Nanobody variants against a bacterial HMA domain-containing protein

Target: MQKNIYNLNNLTCEACIKLSKIKLSKIPGVHKVEIDSDGKTEVYAERIVPKEEVQEALSDTDYQVK

Starting nanobody, numbered sequentially along the chain: EVQLVESGGGLVQAGGSLRLSCAASGFTSSDYPGYWYRQAPGKEREWVAAISDKGRAYYADSVKGRFTISRDNSKNTVYLQMNSLKPEDTAVYYCNVKEVLLTGEIRPYWGQGTQVTVSS

Folding the sequences together gives this model.
């Protein structure tokens, strides 16, 4: 069980947070995603999830992984 | 009703191969990642492999290079090809699909399990 921490930019609304949570929850190996109002993102997964996979999951959005 | 049915388990000698199948019904499993887990006697269930909705595969270190996960979305089925089997691979193997809800919450579905026994 791996806890992966990222920071997301441009999360300016509740719908933005929900959409990001949906997209990150579909990354293979992920079983829980938590995102706070400041963009701190915790991904709980069966494996290490590289930053690049997080960015790819959000590639059709304006949200950026720091 | 969502159902996942595993098949293909059995007894095999070390070095041998088995192919597991997991057929899904009651929803379109191809929209979500597919998984194989296993549980050996006296141990906690552990993750073995995952496959994305687009077919990209991921493996636990203990099986990498020996196991191959794949899917056939036309049959709503996920596979696990297990080669170079070792006695430590002996376990009940479970198929799992993780549905992602519109809330972002994850709802897991589990199959009944299929026994794989690898003799030395």

All structures here are predictions, and the binding outcomes are computed from their interfaces rather than measured.

Variant 1. With p.Lys98Arg and p.Leu101Asn in CDR3, predicted affinity is lower than for the starting design, which remains the incumbent. Lys98 only grazes target Val30 and His31, whereas arginine hydrogen-bonds to both and forms a salt bridge with target Glu46. Either side chain at 101 just brushes target Ile22. The added contacts do not explain the decline.

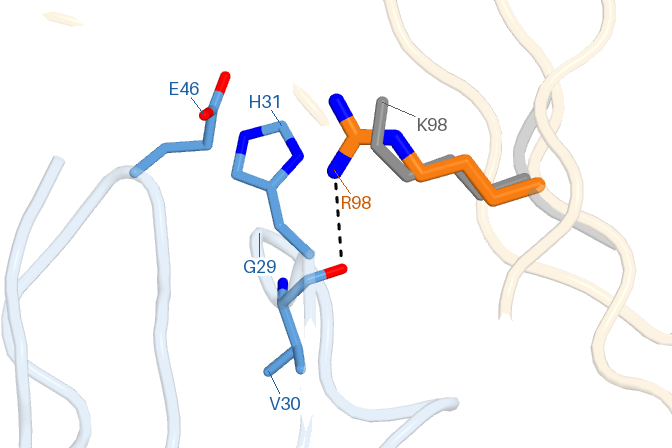
The p.Lys98Arg site near target Val30, His31 and Glu46, with the old side chain gray, the new one orange and target residues blue. Throughout, dashed lines are the polar contacts of just the one model drawn; the text goes by what most predictions agree on, which may be fewer bonds.

Variant 2. The pair p.Tyr35Glu and p.Ile106Leu is predicted to be tolerated, without displacing the incumbent. In CDR1, glutamate keeps the hydrogen bond to the target Gly29 backbone but lacks tyrosine's packing. Leucine, an isomer of isoleucine, covers the same target Ser25, Val30 and His31. Small packing gains elsewhere may offset a lost hydrogen bond from framework Tyr37 to target Glu46.

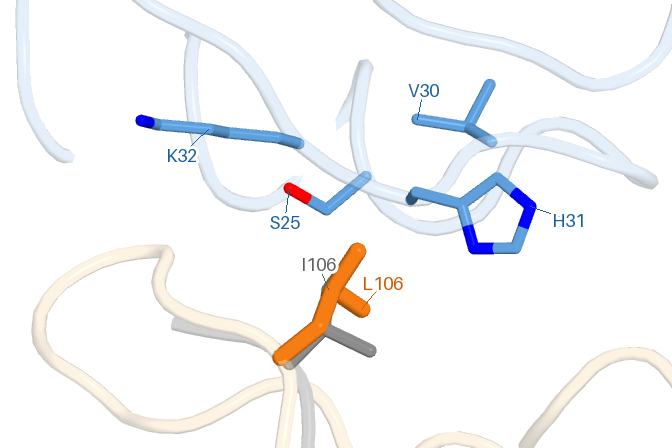
The p.Ile106Leu site beside target Ser25, Val30 and His31.

Variant 3. Combining p.Val100Thr, p.Thr103Asn and p.Gly104Asp is predicted to be severely damaging, and no reliable complex emerges. In the incumbent, Val100 rests against target helix residues Ile22, Ser25 and Lys26, while the Gly104 backbone hydrogen-bonds to Ser25. Added polarity at 100 or a side chain at 104 could disturb this fit.

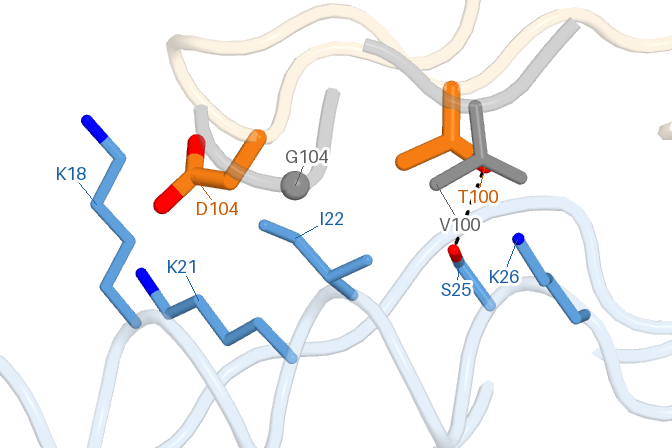
The p.Val100Thr and p.Gly104Asp sites along target Lys21, Ile22, Ser25 and Lys26.

Variant 4. A design carrying p.Tyr35Asn, p.Tyr58Phe and p.Glu105Asp is expected to be a stronger binder and becomes the incumbent. Glu105 has no stable partner, but the shorter aspartate forms a salt bridge with target Lys21. In CDR2, Phe58 keeps ring contact with target Pro28 and Arg47, giving up the hydrogen bond to target Glu53. Asn35 largely withdraws from target Gly29, and binder Ala50 gains contact with target Pro28. The new charge pair plausibly helps, though it is not tested alone.

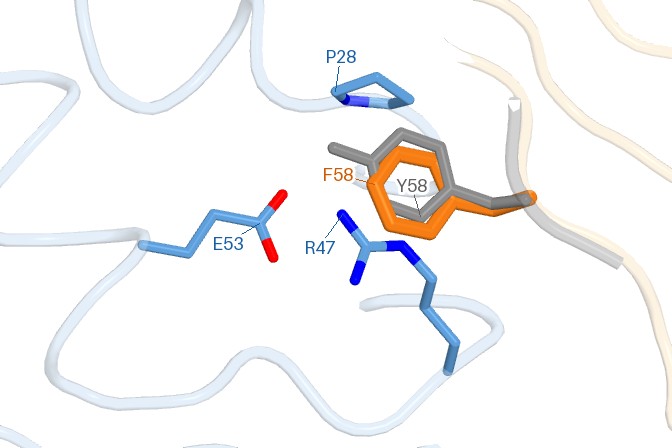
The p.Tyr58Phe site among target Pro28, Arg47 and Glu53.

Variant 5. Predicted affinity is far lower with p.Ala50Val, p.Arg56Lys, p.Val100Pro and p.Gly104Pro, and the incumbent stays. The binder cannot be placed with confidence. Proline restricts the backbone and has no amide hydrogen, so introducing it at both 100 and 104 may distort the loop that meets target Ser25. Valine could also crowd target Pro28, where Ala50 fits.

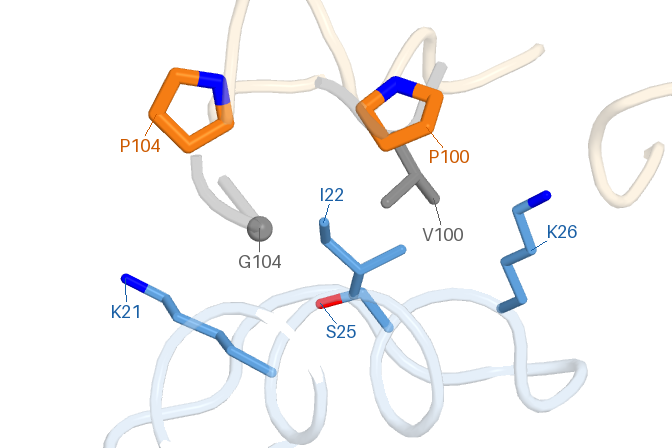
The p.Val100Pro and p.Gly104Pro sites near target Ile22 and Ser25, overlaid on the incumbent's pose.

Variant 6. The CDR3 mutations p.Leu102Asn, p.Gly104Asp and p.Ile106Tyr are together predicted to be highly damaging, with no dependable binding pose. Leu102 is peripheral, but tyrosine may be too large for the place Ile106 occupies against target Ser25, Val30 and His31. Aspartate at 104, shared with variant 3, is another suspect.

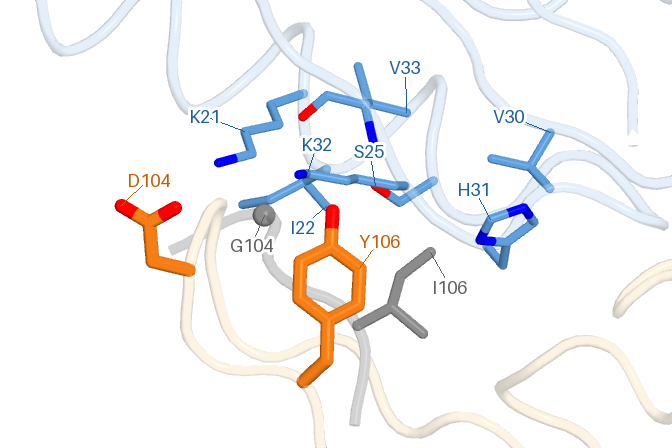
The p.Ile106Tyr and p.Gly104Asp sites near target Ser25, Val30 and His31, superposed on the incumbent's pose.

Variant 7. With p.Pro33Ile, p.Arg56Lys, p.Lys98Arg and p.Thr103Ser, the nanobody is expected to be a weaker binder, so none is carried forward. Ile33 keeps proline's contact with target Lys26, Lys56 preserves the salt bridge to target Glu56, and position 103 stays marginal. Arg98 reaches target Glu46 but loses lysine's packing on target Val30. As in variant 1, this extra salt bridge accompanies a decline.

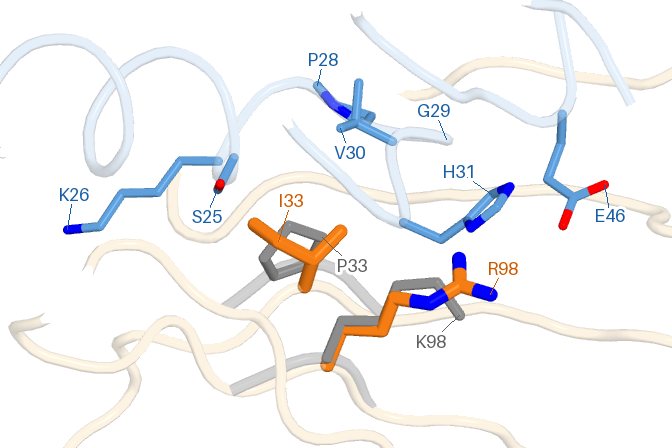
The p.Lys98Arg and p.Pro33Ile sites with target Lys26, Val30, His31 and Glu46.

Variant 8. Introducing p.Ser52Tyr, p.Phe58Val, p.Leu102Met and p.Gly104Phe is predicted to be damaging, and the incumbent holds. Tyr52 adds a hydrogen bond to target Glu53, but the small Val58 hardly reaches target Pro28 and Arg47, and Met102 has no lasting contact. Phe104 lies against target Lys18 and Ile22 instead of bonding to Ser25. The binder's Asp105 salt bridge and Trp47 contact with target Glu46 also disappear. These losses probably outweigh the gains.

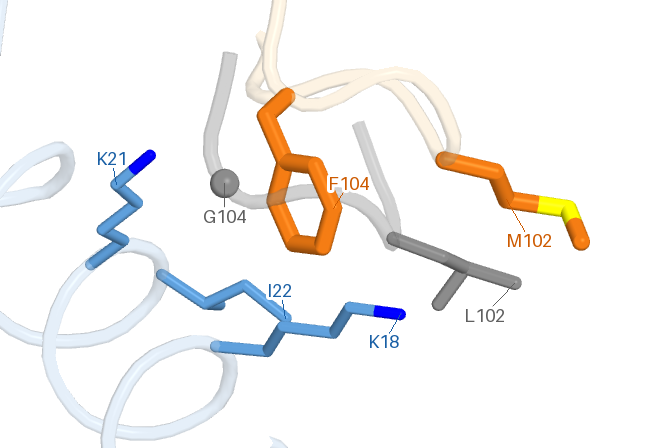
The p.Gly104Phe and p.Leu102Met sites by target Lys18, Lys21 and Ile22.

Variant 9. The combination of p.Pro33Ile and p.Asp53Ser is predicted to be advantageous, making this the incumbent. Ile33 touches target Pro28 as well as Lys26, and nearby binder Asp31 gains a salt bridge with that lysine. Binder position 53 has no steady partner either way, so any contribution is probably indirect. Ile33 also appears in variant 7, so its value cannot be judged apart from the accompanying mutations.

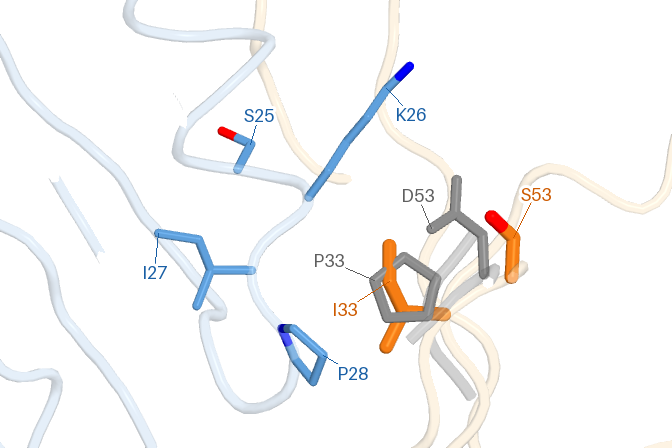
The p.Pro33Ile and p.Asp53Ser sites with target Lys26 and Pro28.

Variant 10. Predicted affinity is higher again with p.Ser30Asn, p.Ile33Val, p.Lys98Thr and p.Glu99Thr, and all four enter the incumbent. Val33 keeps contact with target Pro28 but leaves Lys26. Thr98 gives up lysine's packing on target His31, which now hydrogen-bonds to framework Tyr37. Shortening residue 98 may make room for that bond, consistent with both Arg98 variants faring worse. Binder positions 30 and 99 make no steady contact before or after.

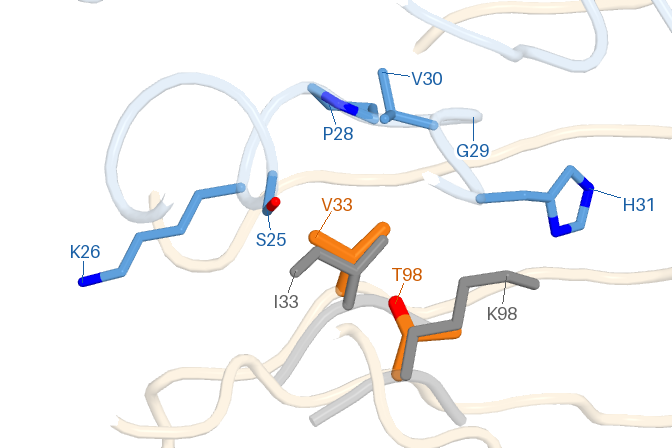
The p.Ile33Val and p.Lys98Thr sites near target Lys26, Pro28 and His31.

Variant 11. The CDR2 set p.Ile51Phe, p.Arg56Glu and p.Phe58Arg is expected to give a much weaker binder, and no convincing complex forms. Ile51 only skims target Pro28. Glutamate at 56 would face target Glu56, turning a salt bridge into repulsion, while Arg58 would replace a packed ring with a positive charge beside target Arg47. Either mismatch could be responsible.

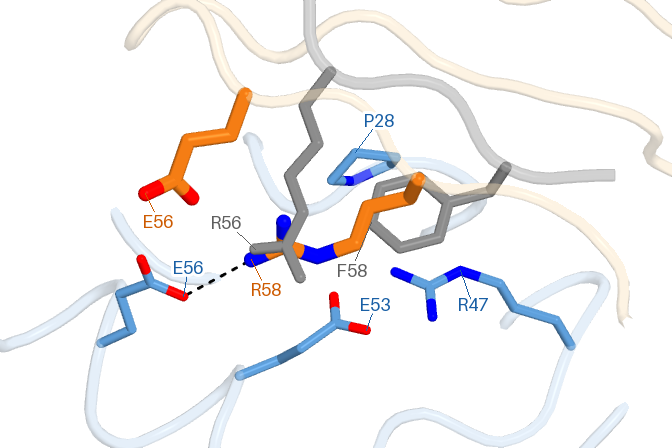
The p.Phe58Arg and p.Arg56Glu sites facing target Pro28, Arg47, Glu53 and Glu56.

Variant 12. Together, p.Ala50Phe, p.Arg56Ile, p.Gly104Asp and p.Ile106Leu are predicted to be very damaging, leaving the pose uncertain. Leu106 keeps its contacts in variant 2, so the others are likelier causes. Phenylalanine may overfill the space against target Pro28, isoleucine cannot pair with target Glu56, and Asp104 recurs.

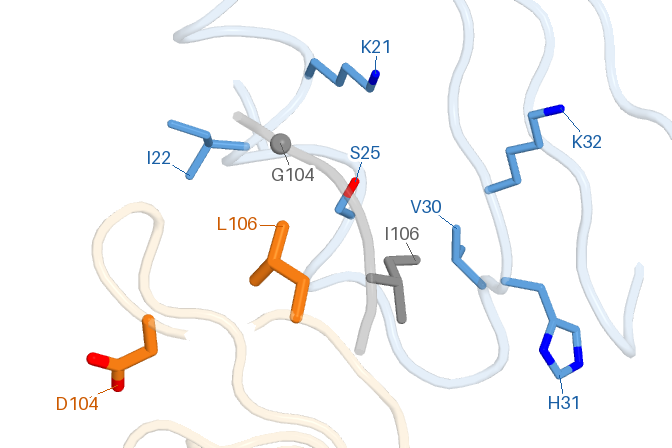
The p.Ile106Leu and p.Gly104Asp sites near target Ser25, Val30 and His31, placed on the incumbent's pose.

Variant 13. For p.Ala50Pro, p.Arg56Tyr and p.Gly104Ser, predicted affinity is much lower, with no trustworthy placement. Tyrosine lacks the charge that pairs with target Glu56, and proline may strain the strand facing target Pro28. Even a small serine could disfavor the backbone shape that Gly104 adopts at target Ser25.

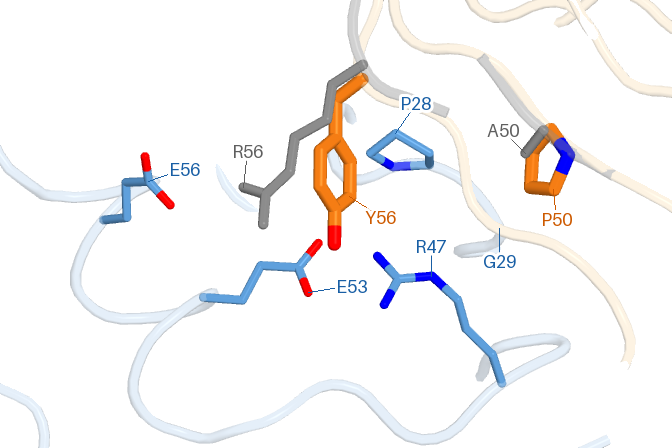
The p.Arg56Tyr and p.Ala50Pro sites near target Pro28 and Glu56, overlaid on the incumbent's pose.

Variant 14. A nanobody with p.Ser52Asp, p.Arg56Leu, p.Val100Arg and p.Leu102Val is expected to be a far weaker binder and has no well-defined pose. Leu56 cannot make the salt bridge to target Glu56, and Asp52 would put a charge against nonpolar target Pro28. Arginine, long and cationic, seems ill suited to valine's place between target Ile22 and Lys26.

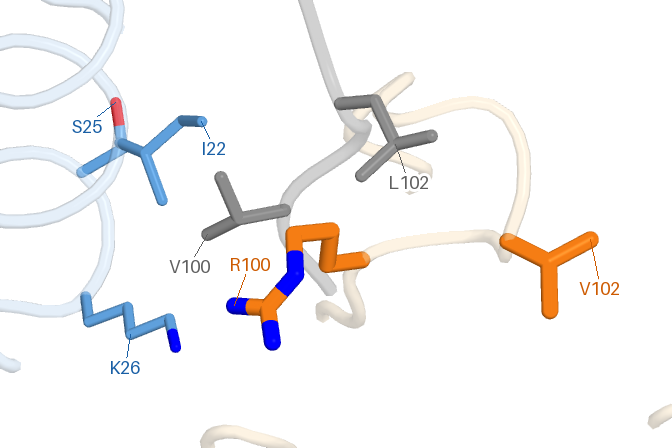
The p.Val100Arg and p.Leu102Val sites by target Ile22, Ser25 and Lys26, superposed on the incumbent's pose.

Variant 15. The double mutation p.Phe58Arg and p.Gly104Arg is predicted to be strongly damaging, and the complex becomes unreliable. It removes the ring that covers target Pro28, Arg47 and Glu53, along with the glycine bonded to target Ser25. Both arginines would sit near positive target residues, Arg47 and Lys21 respectively, so repulsion may contribute.

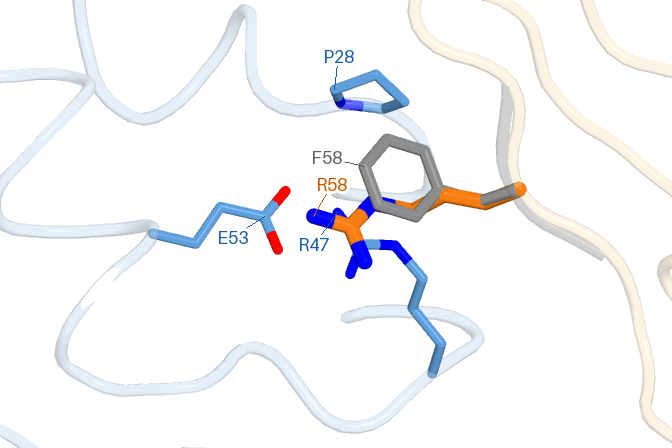
The p.Phe58Arg site near target Pro28, Arg47 and Glu53, placed on the incumbent's pose.

Variant 16. With p.Val33Tyr, p.Ala50Val, p.Ser52Ile and p.Thr103Asp, predicted affinity is sharply lower and no credible pose remains. Thr103 is only a fringe contact, but binder positions 33, 50 and 52 all pack around target Pro28. Enlarging them together probably crowds it, although variant 8 shows that 52 can hold tyrosine and still dock.

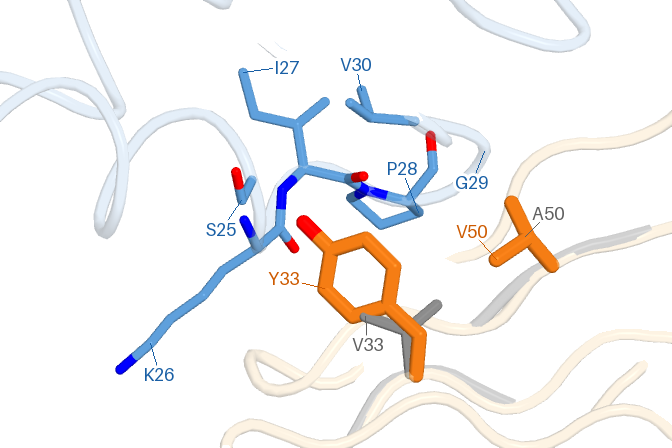
The p.Val33Tyr and p.Ala50Val sites around target Lys26, Pro28 and Gly29, overlaid on the incumbent's pose.

Variant 17. Pairing p.Asp31Asn with p.Gly104Arg is expected to yield a much weaker binder, again without a dependable complex. Neutral asparagine cannot keep the salt bridge to target Lys26, and arginine brings bulk and positive charge toward the lysine-rich target helix. Their separate effects are unresolved.

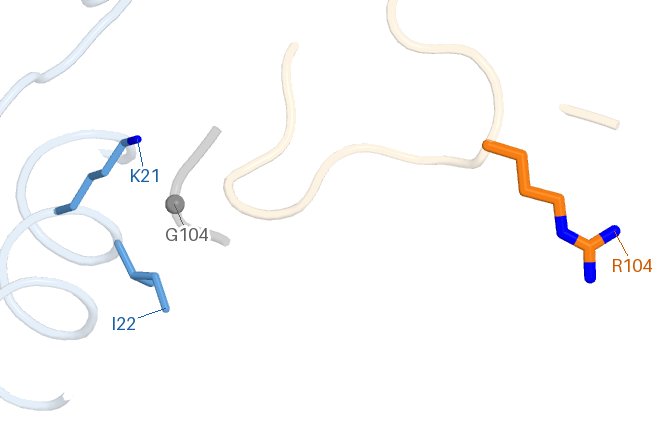
The p.Gly104Arg site near target Lys21 and Ile22, superposed on the incumbent's pose.

Variant 18. The mutations p.Ala50Lys and p.Arg56Tyr are predicted to be severely damaging, and the binder's position is uncertain. Lysine would force a long, charged side chain into alanine's spot against target Pro28, while tyrosine forfeits the salt bridge with target Glu56. The incumbent is unchanged.

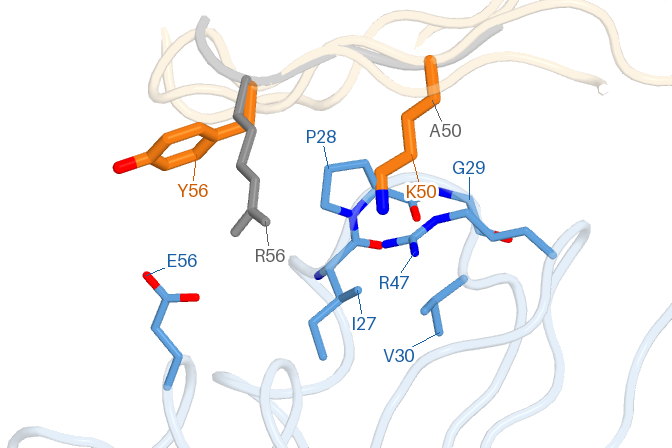
The p.Ala50Lys and p.Arg56Tyr sites near target Pro28, Arg47 and Glu56, placed on the incumbent's pose.

The best design is variant 10, which also carries forward variants 4 and 9, with Val33 replacing Ile33. Its interface is confidently modelled, and its predicted affinity is far higher than at the start.

Final nanobody: EVQLVESGGGLVQAGGSLRLSCAASGFTSNDYVGNWYRQAPGKEREWVAAISSKGRAFYADSVKGRFTISRDNSKNTVYLQMNSLKPEDTAVYYCNVTTVLLTGDIRPYWGQGTQVTVSS

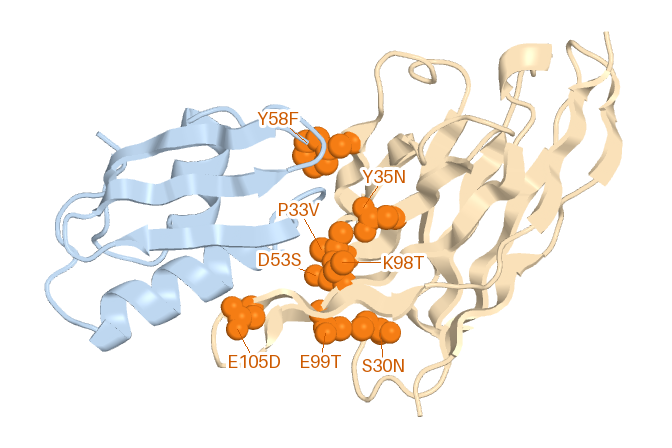
The whole final complex, with the target pale blue, the binder pale orange and side chains that differ from the start as orange spheres.

The predictions favor compact side chains around target Pro28, as in binder Val33, Ala50 and Ser52, with an aromatic ring at 58. Framework Trp47 packs against target Glu46 and Arg47, and Tyr37 hydrogen-bonds to target His31 and Glu46. In CDR3, they favor Val100 against the target helix, Gly104 bonding to target Ser25, and isoleucine or leucine at 106 against target Val30 and His31. Complementary charges complete the interface: binder Asp31 with target Lys26, binder Asp105 with target Lys21, and binder Arg56 with target Glu56.

Because every variant combines mutations, the cautions are inferences. The predictions disfavor replacing Gly104, Val100 or Ala50, removing the positive charge at 56 or the ring at 58, and placing arginine at 98, where the best design has a short, neutral threonine.